# Nanobody variants against the transcriptional repressor YvoA

Target, the HTH-type transcriptional repressor YvoA: MEWKLDDSRPIWPQLKEQLIIAIVAGRFQMGGSFPTVRELAEDAGVNRNTMQRALSELEHDGFVITNRTAGRTVTTDEGLVARMKEQIAMQNIEKFIREMEAIGYGADDIVKMIQERGVEKK

Starting nanobody (VHH): QWQLVESGGGLVQAGGSLRLSCTASGFTLDIYYNGWYRQTAGNEREWVAFIYLGGKTDYADSVKGRFTISRDNAKNTVYLQMNSLKPEDTAVYYCATEFPFGGSVISWGQGTPVTVSS

This is the structural model for those sequences.
Amino acid sequence: MEWKLDDSRPIWPQLKEQLIIAIVAGRFQMGGSFPTVRELAEDAGVNRNTMQRALSELEHDGFVITNRTAGRTVTTDEGLVARMKEQIAMQNIEKFIREMEAIGYGADDIVKMIQERGVEKK
Amino acid sequence: QWQLVESGGGLVQAGGSLRLSCTASGFTLDIYYNGWYRQTAGNEREWVAFIYLGGKTDYADSVKGRFTISRDNAKNTVYLQMNSLKPEDTAVYYCATEFPFGGSVISWGQGTPVTVSS
């Protein structure tokens, strides 16, 4: 994983978020094996307890599942993944709109600009 | 426009309690991270408490066990319950809303002063 962590803020939510993005983008196979706490902590260069908290929250939210005999696996809940993907998309859209409004564009202008870009890229 | 309005600050005796409120307008709080920061004179703002998308919370070590952050989505409001206040809690308290997933602060409130006298 290519981690981007900001030490001036709590680390565990950042770890959880970046793992969620990797799951919804399909970098981990749905129903497939998920890396161990140790492997992820080493890869991210973080304390194992911090990664354990991120993974506990990831499991609580249903993105990974502890199996009786096989450790953790990635969820097979396609609805959960789709809803999270939509939520991330909407947040990116809101951030984009706010940034465009800050430099003077209105909502109608933004929609027209997006539509024109789509036509040109076909 | 996106606004955050804080209220509930004031003067309180050490050991007392205050409840800060932060109401958002122009956007809904429940799809963002919400938090409280504080600032003393001559220092940078420091984070105090956060509430995340699933309702999980986090606190600075200096306030753990004394402060509680909560959110009322129906009122579009975030609260900071401050108990067992100490003189070192004296600061201007700021409400902030932040984009998740590598985001930045969307909006700051104007701040509400809290003074804890001994």

The site on the target is mostly helical. A loop bearing D6, S8, R9 and P10 leads into W12, P13, E17, I20 and I21. Other helical segments contribute R53 and E57, along with M84, I88, Q91, N92, E94, K95 and R98.

Numbering runs sequentially along each chain and follows no antibody scheme. Below, residues belong to the nanobody unless marked as the target's. Each variant is built on, and compared with, the best design so far, called the reference. All structures and binding outcomes are computational estimates, and none has been measured.

## 1. K56H and E98D

K56H in CDR2 together with E98D in CDR3 is predicted to weaken binding. Neither the starting design nor this variant can be placed reliably on the target, so contacts cannot explain the result. The start remains the reference.

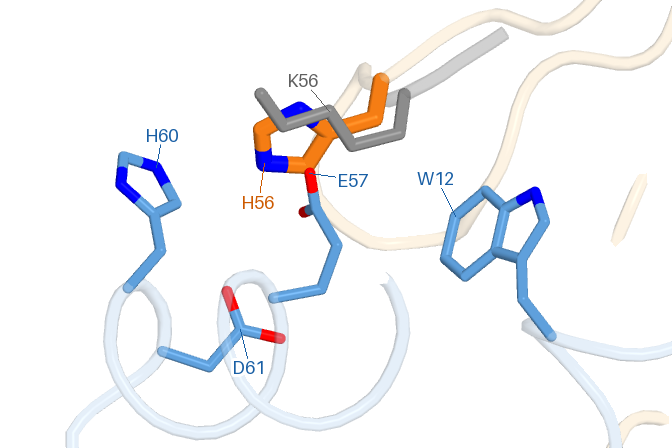
K56H near target W12, E57, H60 and D61, with the old side chain in gray, the new one in orange and target residues in blue. In every panel, a dashed line is a polar contact in that particular model; a bond that most other predictions lack is treated as absent in the text.

## 2. D30S and Y32F

The CDR1 pair D30S and Y32F is predicted to be damaging. It removes a negative charge and an aromatic hydroxyl, but with the binding mode still uncertain, neither can be tied to a contact. Both mutations are dropped.

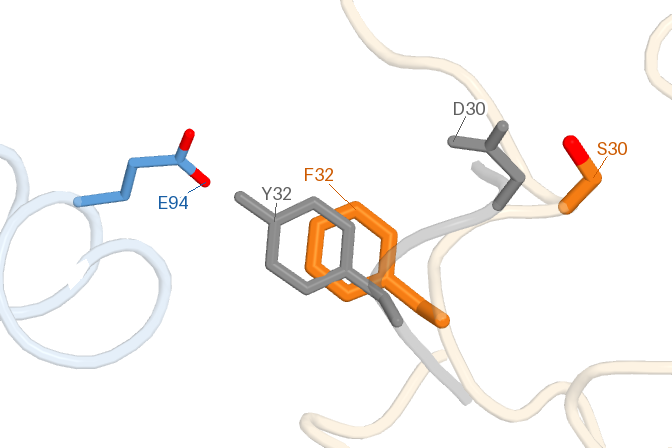
D30S and Y32F, shown with target E94.

## 3. I106D

I106D in CDR3 is predicted to strengthen binding. The nanobody now takes a credible position, in which D106 forms a salt bridge with target R98. Offering this arginine a carboxylate in place of a hydrocarbon plausibly helps anchor the loop. This variant becomes the reference.

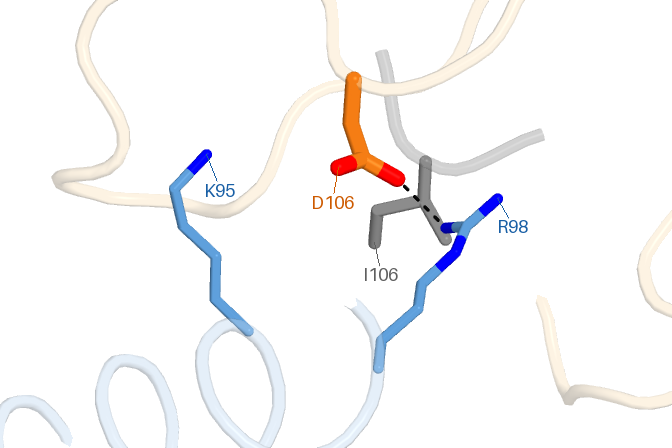
I106D beside target K95 and R98.

## 4. K56V

K56V in CDR2 is predicted to strengthen binding greatly. K56 lies against target E57 and forms a salt bridge with it. Valine gives up that bridge, but still touches target E57 and adds contact with target W12. A compact hydrophobic group beside the indole may be worth more than a flexible ion pair competing with water. K56V is carried forward.

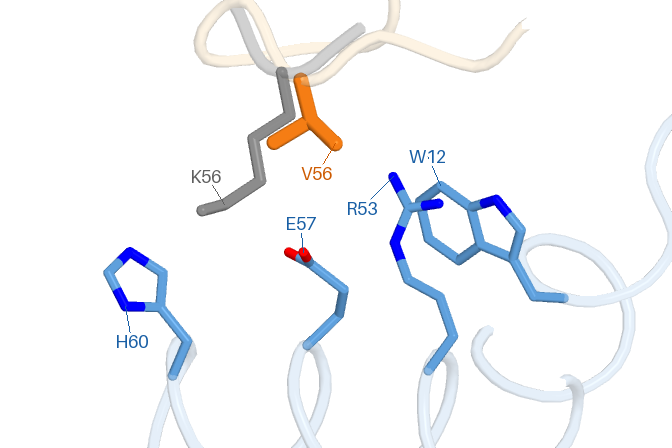
K56V among target W12, R53, E57 and H60.

## 5. S107D

S107D in CDR3 is predicted to be tolerated, with no clear gain. The serine's hydrogen bond to target R98 becomes a salt bridge, while D106 switches its own bridge from target R98 to target K95. The second carboxylate appears to redistribute charge pairing without net benefit. The reference keeps S107.

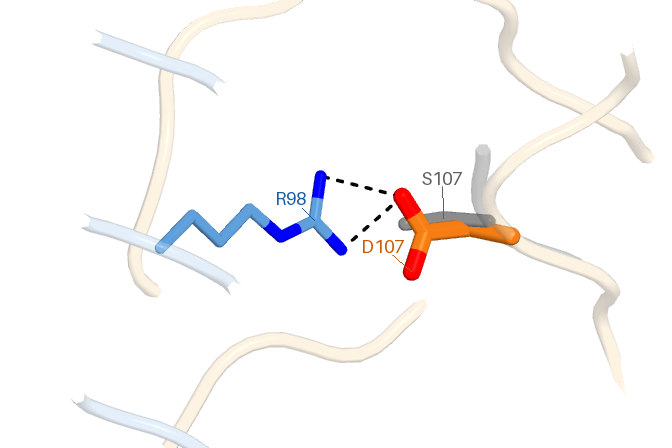
S107D next to target R98.

## 6. P100N

The CDR3 mutation P100N is predicted to be severely damaging. P100 rests against target Q91, whereas the variant has no dependable binding mode. Proline restricts the backbone, so it may hold CDR3 in a shape that fits the site. P100 stays.

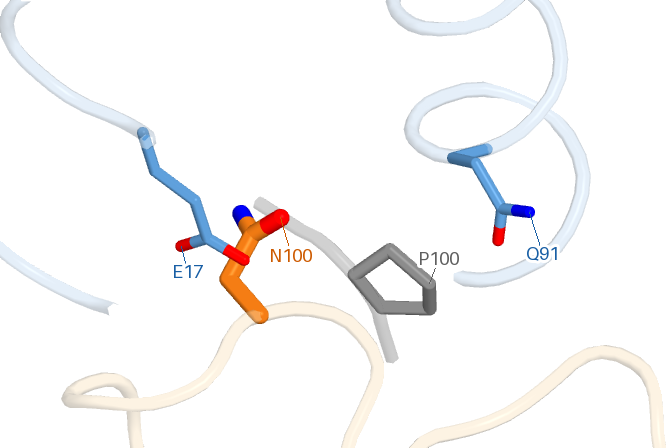
P100N overlaid on the reference pose, with target E17 and Q91.

## 7. Y52F

With Y52F in CDR2, predicted binding is essentially unchanged. Both rings contact target W12 and P13, which suggests that the hydroxyl adds little on this nonpolar patch. The mutation is not adopted.

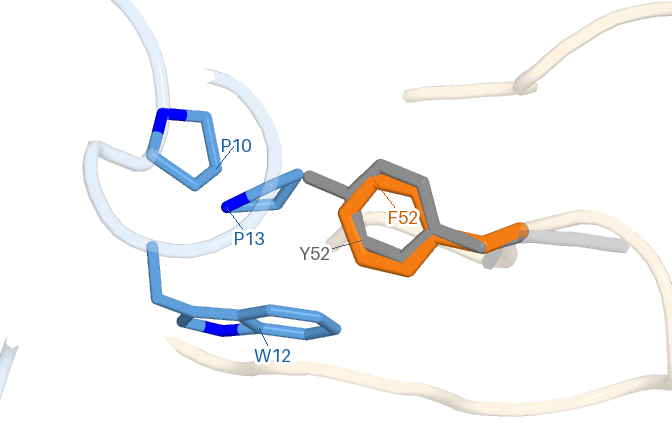
Y52F beside target P10, W12 and P13.

## 8. G102I and G103S

Combining G102I and G103S in CDR3 is predicted to weaken binding. G102 only grazes target K95, while I102 reaches target Q91, N92 and K95. However, position 103 loses its backbone hydrogen bond to target R9, and F99 loses contact with target R98. The added side chains may distort a loop that relies on glycine's flexibility, though their separate effects are unknown. Both glycines are retained.

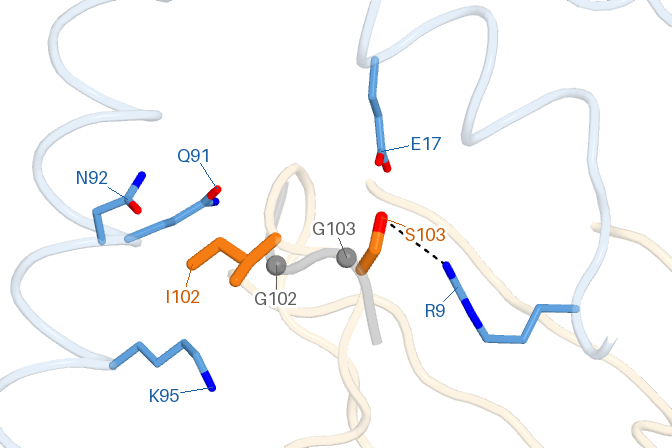
G102I and G103S with target R9, E17, Q91, N92 and K95.

## 9. Y52L and L53N

The CDR2 pair Y52L and L53N is predicted to be advantageous. L52 keeps contact with target W12 but leaves target P13. Position 53 stays marginal, brushing target Q87 and now target Q91 as well.

Elsewhere, F50 gains contact with target W12 and P13, and V105 with target R9, while T57 loses a backbone hydrogen bond to target R53. The pair may let neighboring residues settle closer, but this variant cannot apportion the credit. Both mutations enter the reference.

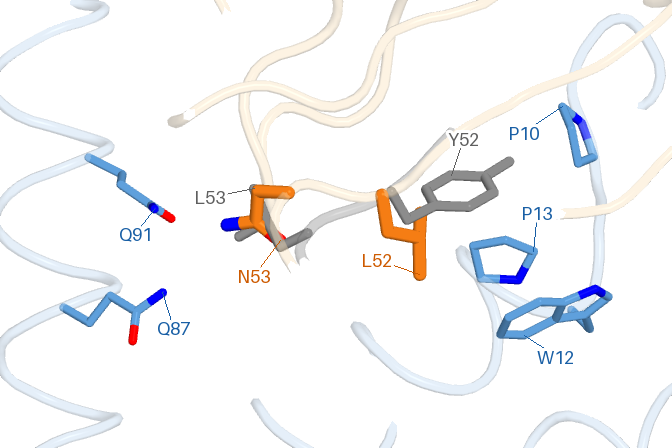
Y52L and L53N with target P10, W12, P13, Q87 and Q91.

## 10. V105I

Weaker binding is predicted for V105I in CDR3. Valine and isoleucine both lie against target R9, so the contacts do not explain the difference. There may be little room for the extra carbon. V105 is kept.

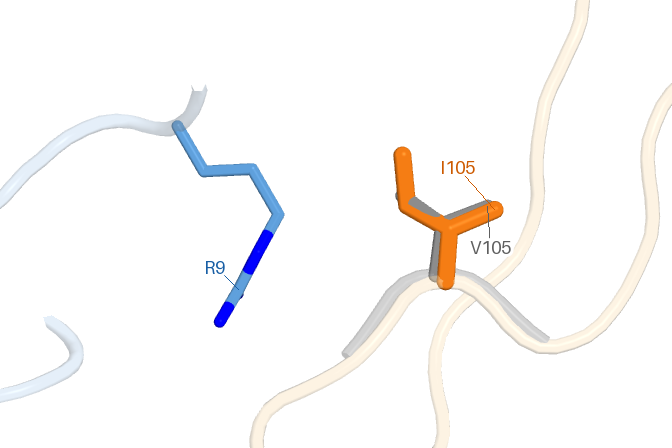
V105I next to target R9.

## 11. L52Y

L52Y, which restores tyrosine while leaving N53 in place, is predicted to be damaging. Y52 regains contact with target P13, and Y32 gains a hydrogen bond to target R98. Against that, F50 separates from target W12 and P13, and D58 loses its salt bridge with target R53.

This comparison isolates position 52 and favors leucine in this background, possibly because the larger ring keeps F50 from its partners. The reference retains L52.

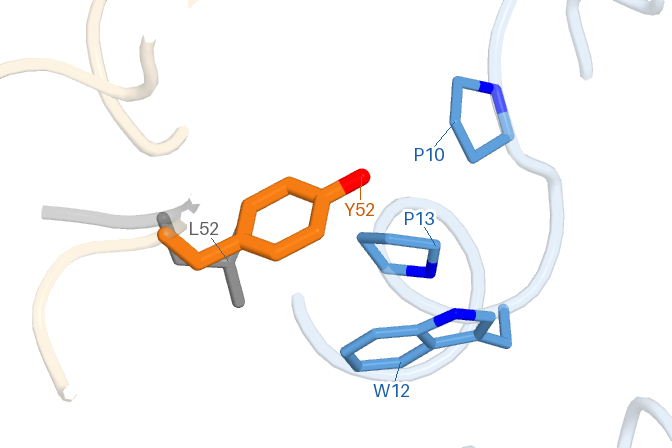
L52Y beside target P10, W12 and P13.

## 12. Y33R

Y33R in CDR1 is predicted to weaken binding sharply. Y33 both lies against target E17 and hydrogen bonds to it. Arginine substitutes a salt bridge, and a close like-charge approach between E98 and target E17 disappears, but F99 loses contact with target R98. Charge complementarity apparently cannot replace the fit of the rigid ring. Y33 stays.

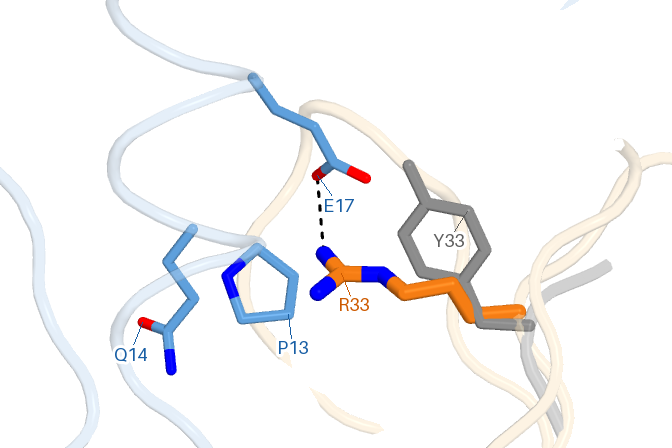
Y33R with target P13, Q14 and E17.

## 13. I31K

Stronger binding is predicted for I31K in CDR1. Either side chain makes only glancing contact with target Q91. The gains lie elsewhere: Y32 now rests against target E94 and hydrogen bonds to it, and L52 reaches target P13. The effect is probably indirect, perhaps a small shift in how the loops sit. I31K joins the reference.

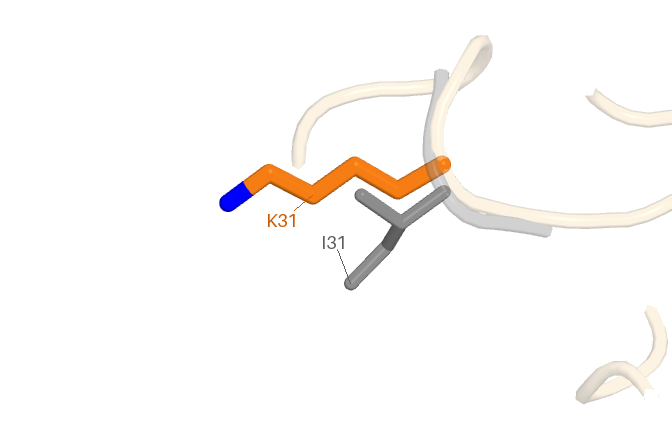
I31K, with no target residue near enough to be drawn.

## 14. Y32F

On its own, Y32F in CDR1 is predicted to be neutral. Y32 touches and hydrogen bonds to target E94, while F32 has no persistent target contact. That interaction therefore seems to contribute little, which also makes it a doubtful explanation for the benefit of I31K. The reference is unchanged.

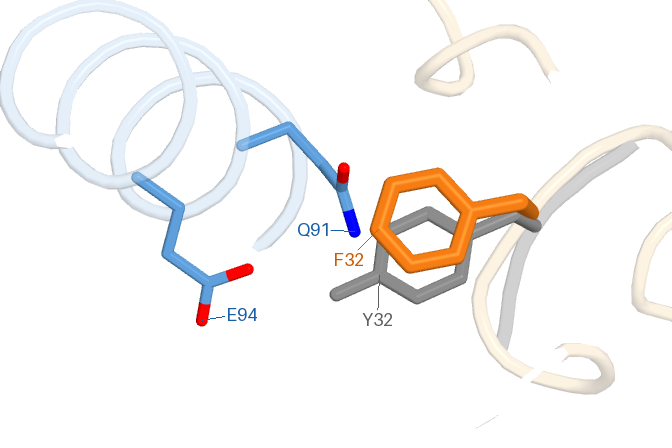
Y32F near target Q91 and E94.

## 15. G103S and V105I

Together, G103S and V105I in CDR3 are predicted to weaken binding. Position 103 keeps its backbone hydrogen bond to target R9, and position 105 still lies against that arginine, so the contacts reveal no cause. Because V105I alone is unfavorable in variant 10, G103S need not be responsible. Neither is carried forward.

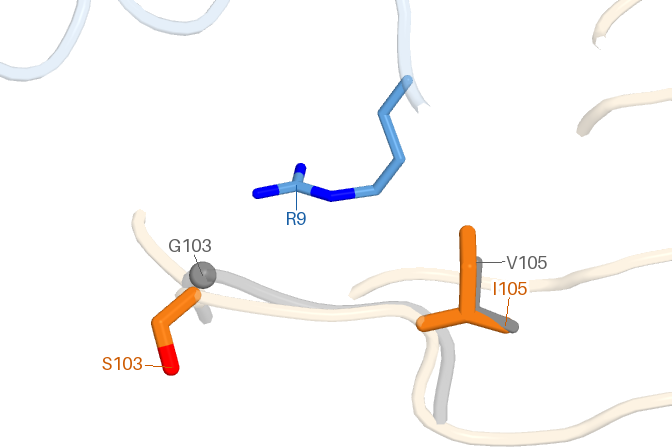
G103S and V105I beside target R9.

## 16. F101K

F101K in CDR3 is predicted to be highly damaging. F101 sits among target E17, I20, I21, M84 and I88, and its backbone hydrogen bonds to target E17. With lysine, the complex can no longer be modelled with confidence. The likely cause is the loss of an aromatic anchor, compounded by the cost of placing a charge in a largely hydrophobic pocket. F101 is retained.

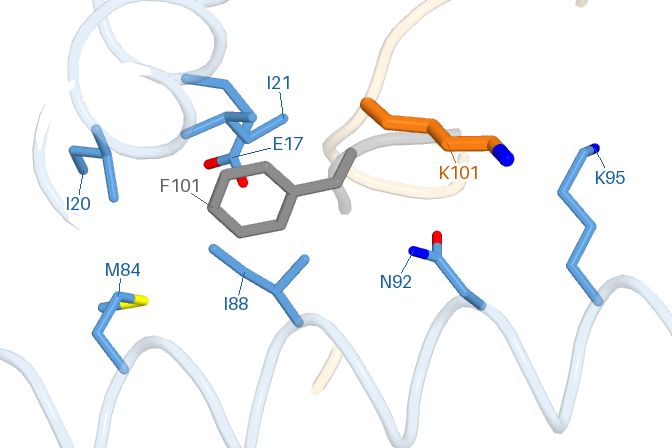
F101K among target E17, I20, I21, M84, I88, N92 and K95.

## The final design and what this target wants

The best design is variant 13, which carries I31K, Y52L, L53N, K56V and I106D. It is predicted to bind far more strongly than the start, through a confidently modelled interface.

Final sequence: QWQLVESGGGLVQAGGSLRLSCTASGFTLDKYYNGWYRQTAGNEREWVAFILNGGVTDYADSVKGRFTISRDNAKNTVYLQMNSLKPEDTAVYYCATEFPFGGSVDSWGQGTPVTVSS

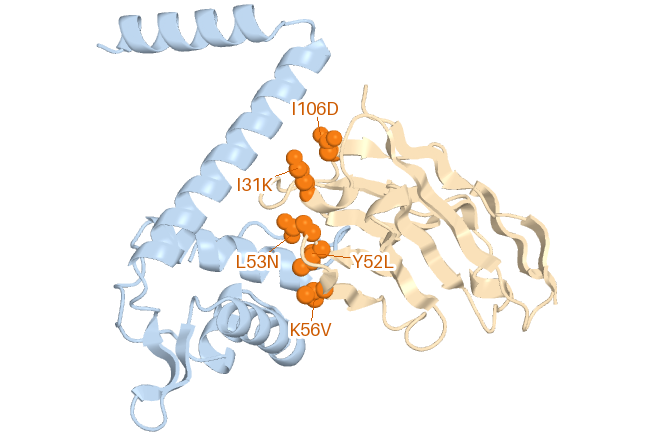
The final complex, with the target in pale blue, the nanobody in pale orange and side chains that differ from the start as orange spheres.

The predictions favor a core of phenylalanine at 101 against target I20, I21, M84 and I88, proline at 100 against target Q91, and tyrosine at 33 against target E17. The polar or charged replacement tried at each is predicted to be very costly, even when it makes a salt bridge.

Around target P10, W12 and P13, the models favor nonpolar contact from W47 and F50, supported by moderately sized aliphatic residues, leucine at 52 and valine at 56. Polar contacts flank this patch: D58 and the backbone of T57 meet target R53, and E98 pairs with target R9.

Target R98 is best served by aspartate at 106, alongside W2, F99 and S107, and a second acid at 107 brings no predicted gain. Lysine is favored over isoleucine at the peripheral position 31, while the hydroxyl of Y32 appears dispensable.

The predictions argue against tyrosine at 52 alongside N53, lysine at 56, isoleucine at 105, and enlarging G102 and G103 together.